Redesigning an antibody against ribosomal protein bL17

The antibody in this tutorial covers a mostly helical surface of large ribosomal subunit protein bL17 from an unclassified Elusimicrobiota bacterium, where basic and acidic side chains lie among nonpolar ones. All structures and binding effects here are model predictions, so experiments might show something different.

The target sequence is: MGRRQLGVTSSHRRALLRNMATSLFKHERIETTIAKAKELRPYAEKLITHAKKGERFMVRRQIHDKMVFEKLFDVLAPRYAQRPGGYTRILRLAPRLGDNATRGMIMLVS

The starting antibody Fv is: VH: QVQLVQSGAEVKKPGSSVKVSCKAFGGTLSNLVISWVRQAPGQGLEWMGRIGAVYGNTNYAQKFQGRVTLIADKSTNTAYMELSSLRSEDTAVYYCAGRDTLSDDPGSYIWGQGTMVTVSS VL: DIQMTQSPSSLSASVGDRVTITCRASQGINEFLAWYQQKPEKAPKSLIYAADDLLSGVPSRFSGSGSGTDFTLTISSLQPEDFATYYCQQYASTSYTFGGGTKVEIK

A model of the two together, with the target as the first chain:
Amino acid sequence: MGRRQLGVTSSHRRALLRNMATSLFKHERIETTIAKAKELRPYAEKLITHAKKGERFMVRRQIHDKMVFEKLFDVLAPRYAQRPGGYTRILRLAPRLGDNATRGMIMLVS
Amino acid sequence: QVQLVQSGAEVKKPGSSVKVSCKAFGGTLSNLVISWVRQAPGQGLEWMGRIGAVYGNTNYAQKFQGRVTLIADKSTNTAYMELSSLRSEDTAVYYCAGRDTLSDDPGSYIWGQGTMVTVSS
Amino acid sequence: DIQMTQSPSSLSASVGDRVTITCRASQGINEFLAWYQQKPEKAPKSLIYAADDLLSGVPSRFSGSGSGTDFTLTISSLQPEDFATYYCQQYASTSYTFGGGTKVEIK
């Protein structure tokens, strides 16, 4: 209820999260608004947790890019095998010229 | 393109161990996931396990759990498969097969030439 | 482990024939299946990934289909260089398994 109040439909929100997660896993950092970064964090971290458990079906439903999909299982899951959670970090960035939205960067923890 | 070159043929006695090497040329082992597959004479392919060279994470086939050890040595650009407590039914050609985790074609494997291991008294 | 049953174990066909090889998984594996070709005394070669995704450099006469438990490899017009043994492999679990293989003889 509260997160959907940003003026987007449920299907648009899900599509946005899938695309942002794919970009985050591919590039390991992305710039977005703080609001979007905070929404992305639990979604992306859940996918890493599924990958750590070897649950290919659960991840495949969300990640369609085949290179990113295999990266989750072959690179990212092993990277975080001994970390119980907290695979992402959000940093505040200076606003861009003419943009009132608070900007942030979400990145994978090394 | 990366090439995988394996160590030479070995003859072993029952009860001993064998360690087969798989060295990467024309690229770095550190980007590969290495699978080990064997084939007994006249038989089909049998998957033994895999190792991610970046972090050394392994998965083993249940049949080989406890007898096989996979190693990735990034400093020598070489992967190893060690099989212990050898029996005559372990006589086979042993292949390493590498997949580049940075590749746009994640289903494509680069295969070593195979290593014949013969176990006889 | 997930068992992979491959059929037939061997077949003979003429150049130009359409050849179909089947592979059945003992439980659902979604699309997580690969196909390999192996010629005598050679290492295997990757053909297909994710049930139907043809790898770079593999001739277009090869195709794969299926999902869940039942999968097929099809060669639309058999060529002399397609004489080989073909294997399916599931990678749905952390313990991969091969099918028993299908030997294709050209006659």

Binder residues are labelled heavy-chain or light-chain and numbered sequentially along each chain, without an antibody numbering scheme. Each design is made from the parent sequence, meaning the best one so far, and is compared with it.

1. Do heavy-chain p.Leu32Phe and light-chain p.Glu31Asp disrupt the binder's association with the target? No, association is predicted to be promoted. In CDR-L1, light-chain Asp31 keeps the salt bridge that glutamate makes to target Arg60, using a shorter side chain, and light-chain Asp53 gains packing against target Lys66. Heavy-chain position 32, in CDR-H1, has no steady target contact before or after. A less flexible acid may suit the arginine, but neither replacement is tested alone. Both enter the parent sequence.

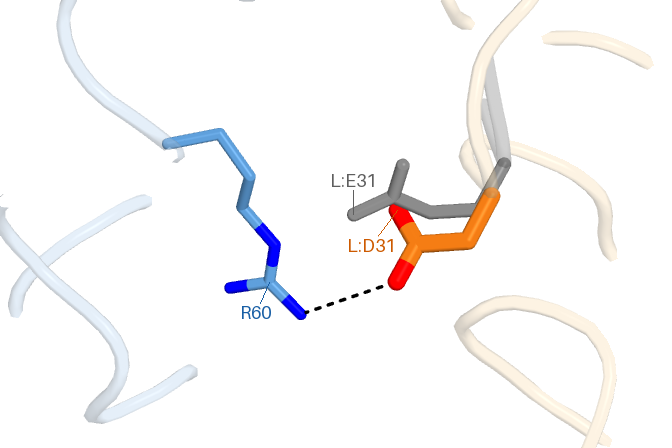
Light-chain p.Glu31Asp is shown beside target Arg60, with the old side chain gray, the new one orange and the target residue blue. Throughout, dashed lines are the polar contacts of just the one model drawn; some don't hold up in repeat predictions, and the text doesn't count them.

2. Relative to the parent sequence, would heavy-chain p.Tyr55Asp and p.Ser103Arg with light-chain p.Asp31Pro and p.Ala50Val be expected to raise or lower binding? Lower it, most likely, and by a lot. The design cannot be placed reliably on the target, so only the old contacts offer clues. Heavy-chain Tyr55, in CDR-H2, lies against target Val75, Pro78 and Arg79 and hydrogen-bonds to that arginine. Aspartate probably cannot cover this patch, and light-chain proline has no charge to pair with target Arg60. The other two positions only graze the target in the parent sequence.

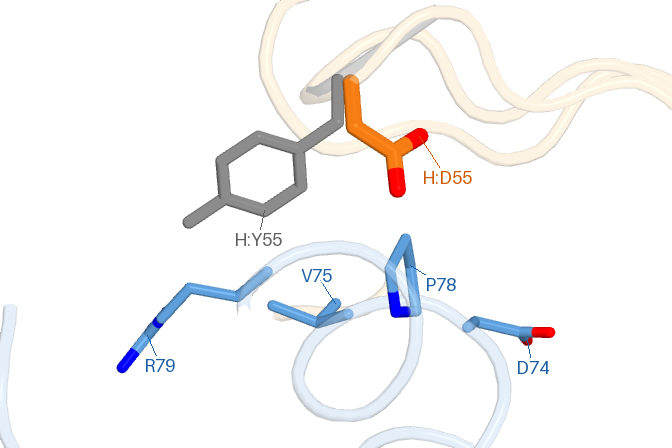
Heavy-chain p.Tyr55Asp is laid onto the earlier pose beside target Asp74, Val75, Pro78 and Arg79.

3. Can you tell whether heavy-chain p.Arg50Tyr with light-chain p.Tyr91Glu improves or worsens binding? The pair greatly worsens predicted binding, and no dependable pose emerges. Heavy-chain Arg50, in CDR-H2, makes a salt bridge to target Asp74 that tyrosine cannot supply. Light-chain Tyr91, in CDR-L3, hydrogen-bonds through its backbone to target Arg56. Glutamate could in principle keep that bond, but it adds a negative charge, so either replacement may be responsible.

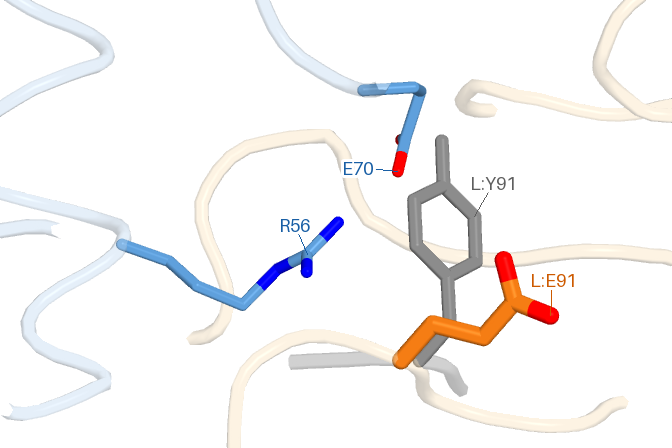
Light-chain p.Tyr91Glu is shown with target Arg56 and Glu70.

4. If heavy-chain p.Asn57Tyr were made, would binding suffer? Yes, modelled binding would suffer badly. The original asparagine, in CDR-H2, rests against target Pro78, while the tyrosine design has no convincing placement. This replacement comes alone, so the loss belongs to it. The large ring may fit poorly where a compact amide sits, though that is only an inference.

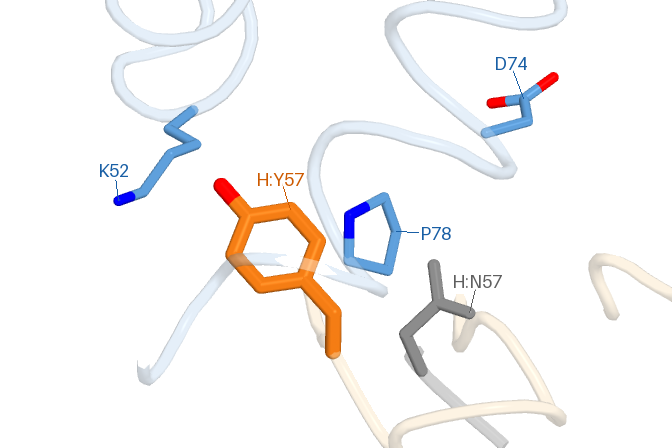
Heavy-chain p.Asn57Tyr is shown with target Lys52, Asp74 and Pro78.

5. Would the light-chain p.Tyr91Ser design be a stronger or a weaker candidate for binding the target? Stronger, the prediction suggests. Serine makes the same backbone hydrogen bond to target Arg56 as tyrosine, so the contacts do not explain the gain. The ring appears unnecessary, and a small side chain may let CDR-L3 settle more easily. The replacement joins the parent sequence.

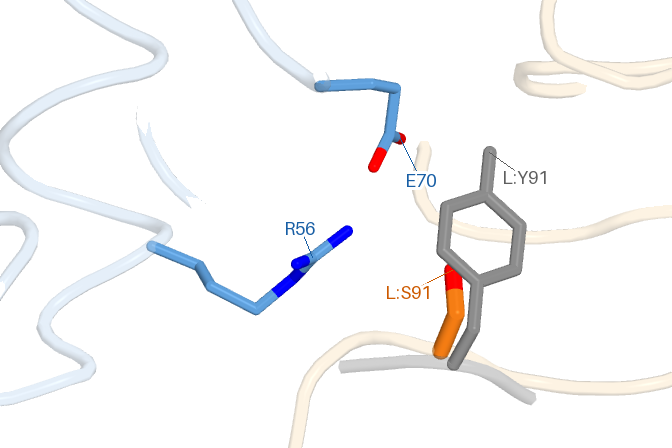
Light-chain p.Tyr91Ser is shown with target Arg56 and Glu70.

6. Do heavy-chain p.Val33Gln and p.Tyr55Lys with light-chain p.Asp31Glu and p.Ala50Leu make this a better binder? No, it is predicted to be a far worse one. Heavy-chain Lys55 still meets target Pro78 but loses the tyrosine's contacts with Val75 and Arg79, and its charge may be unwelcome near that arginine. Heavy-chain Gln33 stays against target Asp74, light-chain Glu31 keeps the bridge to target Arg60, and light-chain Leu50 now packs against target Lys66. Even a new salt bridge from heavy-chain Arg99 to target Glu70 does not compensate. The lost ring is the likeliest cause, though it is not isolated.

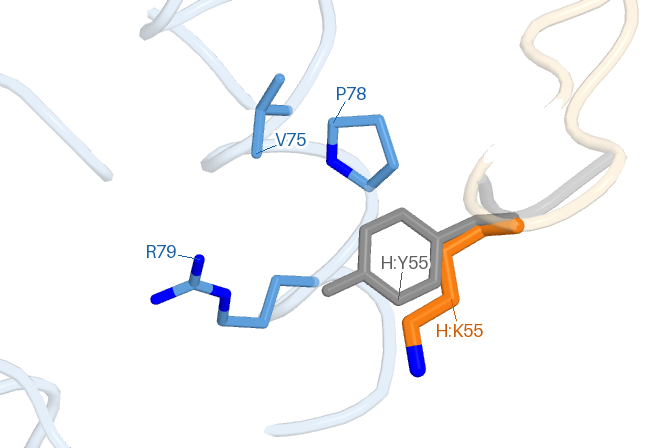
Heavy-chain p.Tyr55Lys is shown with target Val75, Pro78 and Arg79.

7. Do heavy-chain p.Ser103Tyr and light-chain p.Asp53Glu disrupt association with the target? Yes, computed association is severely disrupted. Heavy-chain position 103, in CDR-H3, only brushes target Met67 with either side chain. In CDR-L2, light-chain Glu53 keeps the salt bridge to target Lys66 but loses the packing that aspartate provides. The shorter acid may fit more closely, but so small a change hardly explains so large a drop.

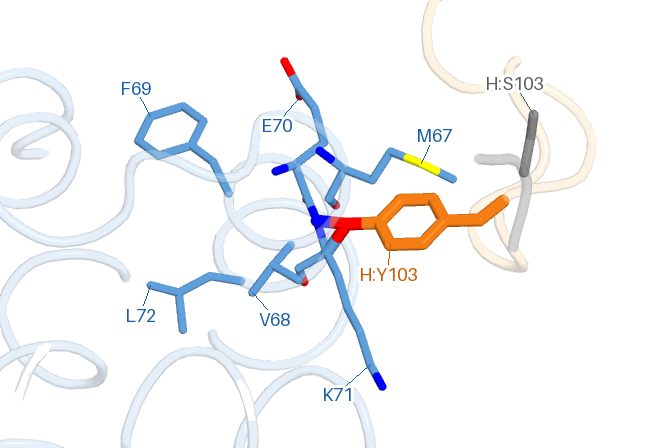
Heavy-chain p.Ser103Tyr is shown with the target stretch from Met67 to Leu72.

8. Relative to the parent sequence, would light-chain p.Phe32Ser and p.Tyr96Phe be expected to raise or lower binding? Lower it, most likely. Light-chain Phe32, in CDR-L1, nestles among target Arg56, Phe57, Arg60 and Phe69, whereas serine scarcely reaches Arg60. Light-chain Phe96 gains packing against target Arg56, and new hydrogen bonds form to the backbone of target Phe57. However, light-chain Ala92 stops packing against that phenylalanine, and heavy-chain Tyr55 leaves target Val75. The lost nonpolar contact plausibly outweighs the gains in this combination.

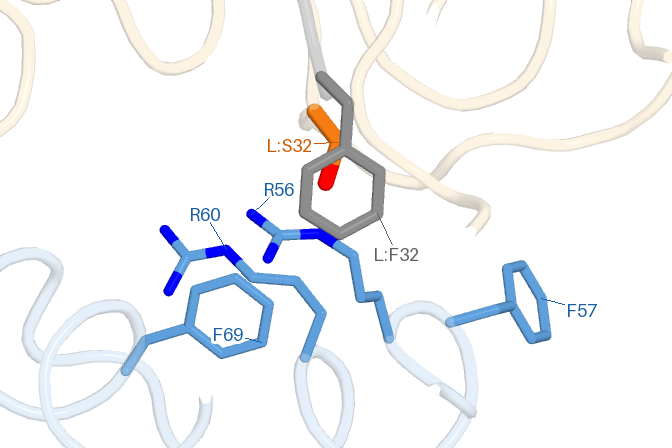
Light-chain p.Phe32Ser is shown with target Arg56, Phe57, Arg60 and Phe69.

9. Can you tell whether heavy-chain p.Asn57Tyr with light-chain p.Ala92Val improves or worsens binding? It sharply worsens predicted binding. Heavy-chain Tyr57 still rests on target Pro78, and light-chain Val92 on target Phe57, while light-chain Asp53 loses its packing against target Lys66. These contacts explain little. The tyrosine is the main suspect because it does harm by itself in design 4, which leaves the valine's effect unknown.

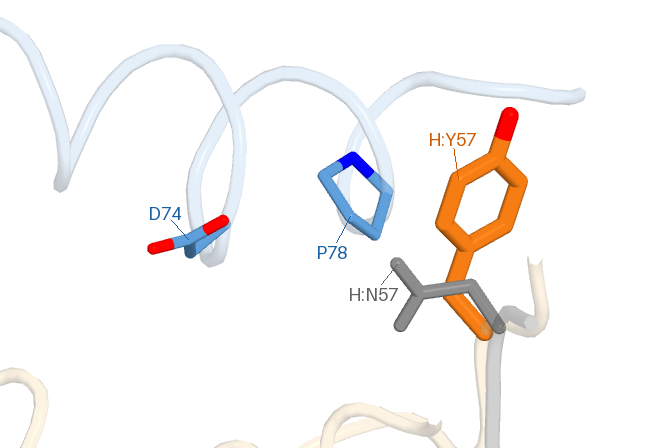
Heavy-chain p.Asn57Tyr is shown with target Asp74 and Pro78.

10. If heavy-chain p.Val33Phe and light-chain p.Tyr49Lys were made, would binding suffer? Yes, it is expected to suffer greatly, and the pose becomes uncertain. Heavy-chain Val33, in CDR-H1, sits against target Asp74, where phenylalanine may be too bulky. Light-chain Tyr49, a framework residue, lies along target Lys66 and Glu70 and hydrogen-bonds to the latter. Lysine could pair with that glutamate, but it gives up the ring and may repel target Lys66.

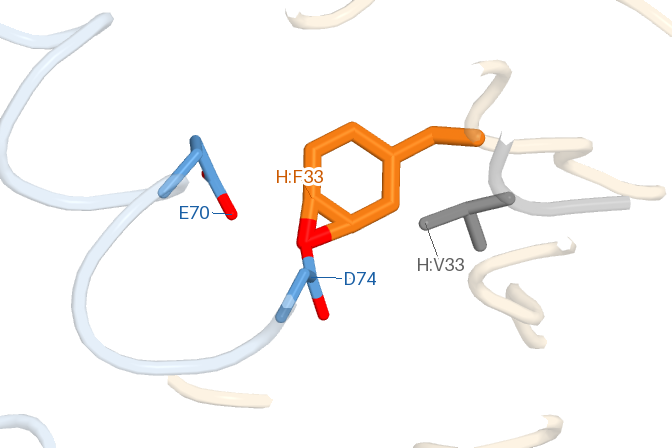
Heavy-chain p.Val33Phe is shown with target Glu70 and Asp74.

11. Would a design with heavy-chain p.Tyr55Phe and light-chain p.Tyr49Ser be a stronger or a weaker candidate? Much weaker, as modelled. Heavy-chain Phe55 stays against target Pro78 and Arg79 but loses the hydrogen bond and the contact with Val75. Light-chain Ser49 only skims target Lys66 and no longer engages Glu70. Serine's hydroxyl presumably needs the length of a ring to reach that acid, although the cost cannot be divided between the two replacements.

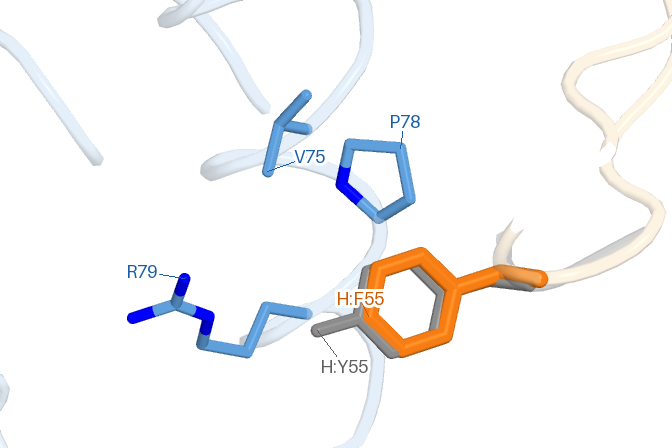
Heavy-chain p.Tyr55Phe is shown with target Val75, Pro78 and Arg79.

12. Do heavy-chain p.Arg50Phe and p.Pro106Gly with light-chain p.Ile29Val and p.Tyr96Val make this a better binder? No, the prediction is a far worse one, with no trustworthy placement. As in design 3, heavy-chain position 50 loses the charge that pairs with target Asp74. Heavy-chain Pro106 leans on target Lys66 and Glu70, and glycine removes that surface and may loosen CDR-H3. The two light-chain positions make only marginal contact in the parent sequence, so the heavy-chain replacements seem the likelier causes.

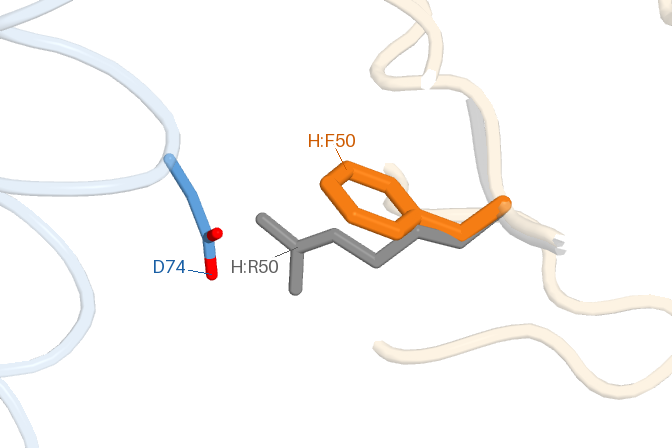
Heavy-chain p.Arg50Phe is laid onto the earlier pose beside target Asp74.

13. Do heavy-chain p.Tyr55Leu and p.Asn57Thr with light-chain p.Ala92Leu and p.Tyr96Phe disrupt association? Yes, predicted association is heavily disrupted. Heavy-chain Leu55 holds target Pro78 but loses Val75 and Arg79, and heavy-chain Thr57 hardly reaches that proline. Light-chain Leu92 meets target Phe57 as alanine does, while light-chain Phe96 loses a faint contact with target Arg56. The thinner coverage by CDR-H2 may account for the result, suggesting that nonpolar character alone is not enough there.

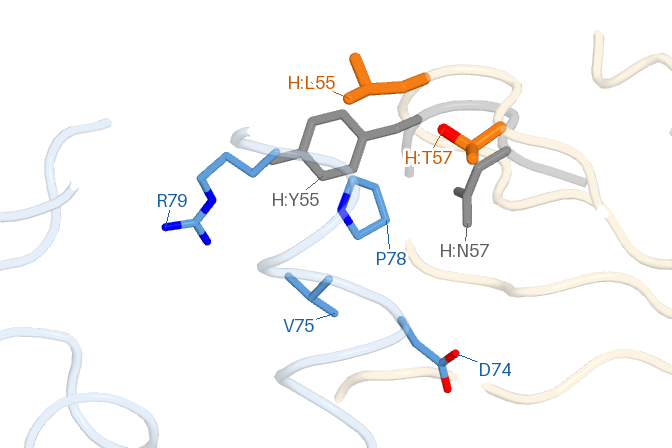
Heavy-chain p.Tyr55Leu and p.Asn57Thr are shown with target Asp74, Val75, Pro78 and Arg79.

14. Relative to the parent sequence, would heavy-chain p.Ser103Asn with light-chain p.Phe32His, p.Asp53Gly and p.Ser91Thr be expected to raise or lower binding? Lower it steeply, most likely. With no reliable pose, the explanation is tentative. Light-chain Gly53 cannot form the salt bridge to target Lys66, and light-chain His32 offers a more polar ring to target Phe57 and Phe69. Light-chain Thr91 adds a branch beside the backbone that bonds to target Arg56. The heavy-chain replacement alters a position with only a glancing contact to target Met67.

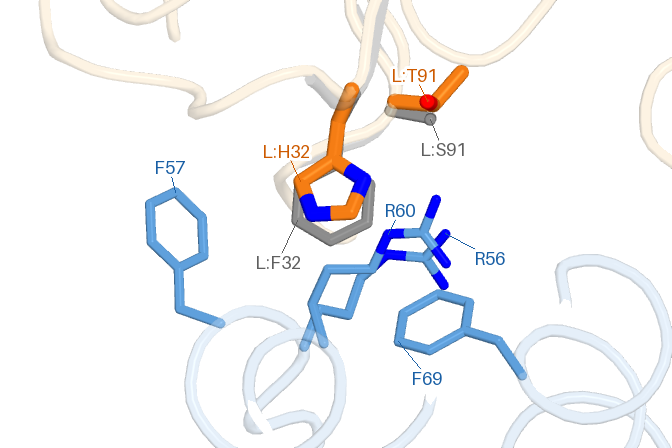
Light-chain p.Phe32His and p.Ser91Thr are laid onto the earlier pose beside target Arg56, Phe57, Arg60 and Phe69.

15. Can you tell whether heavy-chain p.Thr101Val with light-chain p.Gly28Leu, p.Asn30Leu and p.Phe32Ser improves or worsens binding? It improves predicted binding. Light-chain Ser32 again gives up the ring's contacts, but now light-chain Leu28 covers target Phe57, and light-chain Leu30 extends from that residue to target Arg60 and Arg61. The leucines may restore the nonpolar contact missing from design 8. In CDR-H3, heavy-chain Val101 keeps target Val75 and adds Asp74, heavy-chain Arg99 gains a bridge to target Glu70, and heavy-chain Leu102 meets target Lys71. Light-chain Thr94 also reaches target Gly54, while heavy-chain Val33 and light-chain Ala92 lose their packing. No replacement can be credited alone, and all four are carried forward.

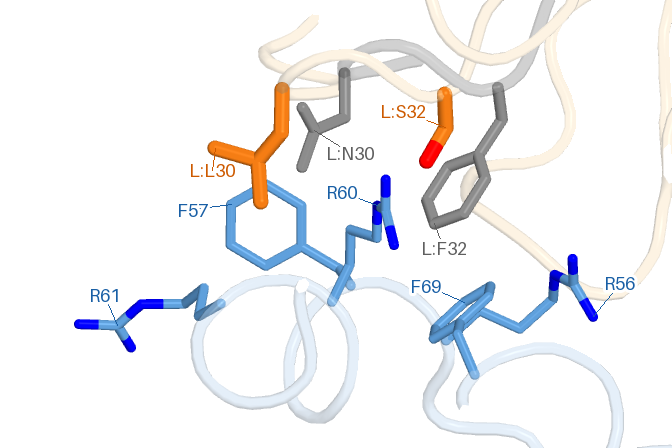
Light-chain p.Asn30Leu and p.Phe32Ser are shown with target Arg56, Phe57, Arg60, Arg61 and Phe69.

Design 15 is the best overall. It combines heavy-chain p.Leu32Phe and p.Thr101Val with light-chain p.Gly28Leu, p.Asn30Leu, p.Glu31Asp, p.Phe32Ser and p.Tyr91Ser. It is predicted to be far better than the starting antibody, and its interface is modelled with moderate confidence.

Its sequence is: VH: QVQLVQSGAEVKKPGSSVKVSCKAFGGTLSNFVISWVRQAPGQGLEWMGRIGAVYGNTNYAQKFQGRVTLIADKSTNTAYMELSSLRSEDTAVYYCAGRDVLSDDPGSYIWGQGTMVTVSS VL: DIQMTQSPSSLSASVGDRVTITCRASQLILDSLAWYQQKPEKAPKSLIYAADDLLSGVPSRFSGSGSGTDFTLTISSLQPEDFATYYCQQSASTSYTFGGGTKVEIK

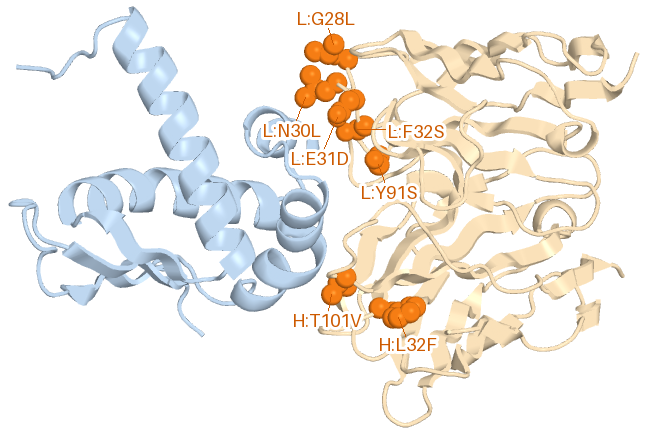
The final complex is shown with the target pale blue, the binder pale orange and the side chains that differ from the start as orange spheres.

What, then, does this target want from a binder? The predictions favor matched charges, with heavy-chain Arg50 and Arg99 facing target Asp74 and the latter also reaching target Glu70. Short acids, light-chain Asp31 and Asp53, face target Arg60 and Lys66 respectively. The predictions also favor tyrosine at heavy-chain position 55, across target Val75, Pro78 and Arg79, and at light-chain position 49, beside target Lys66 and Glu70. Heavy-chain Tyr55 lacks its hydrogen bond in the best design, so its broad packing may matter more.

Around target Phe57, the predictions favor nonpolar cover from CDR-L1, supplied in the best design by light-chain Leu28 and Leu30. Compact side chains appear to suit the other sites: heavy-chain Val101 against target Val75, heavy-chain Asn57 against target Pro78, and light-chain Ser91, whose backbone bonds to target Arg56.

The clearest thing to avoid is tyrosine at heavy-chain position 57. On the less direct evidence of combined replacements, the predictions also discourage removing the paired charges, replacing heavy-chain Tyr55 or light-chain Tyr49, and shrinking light-chain Phe32 without adding nonpolar contact nearby.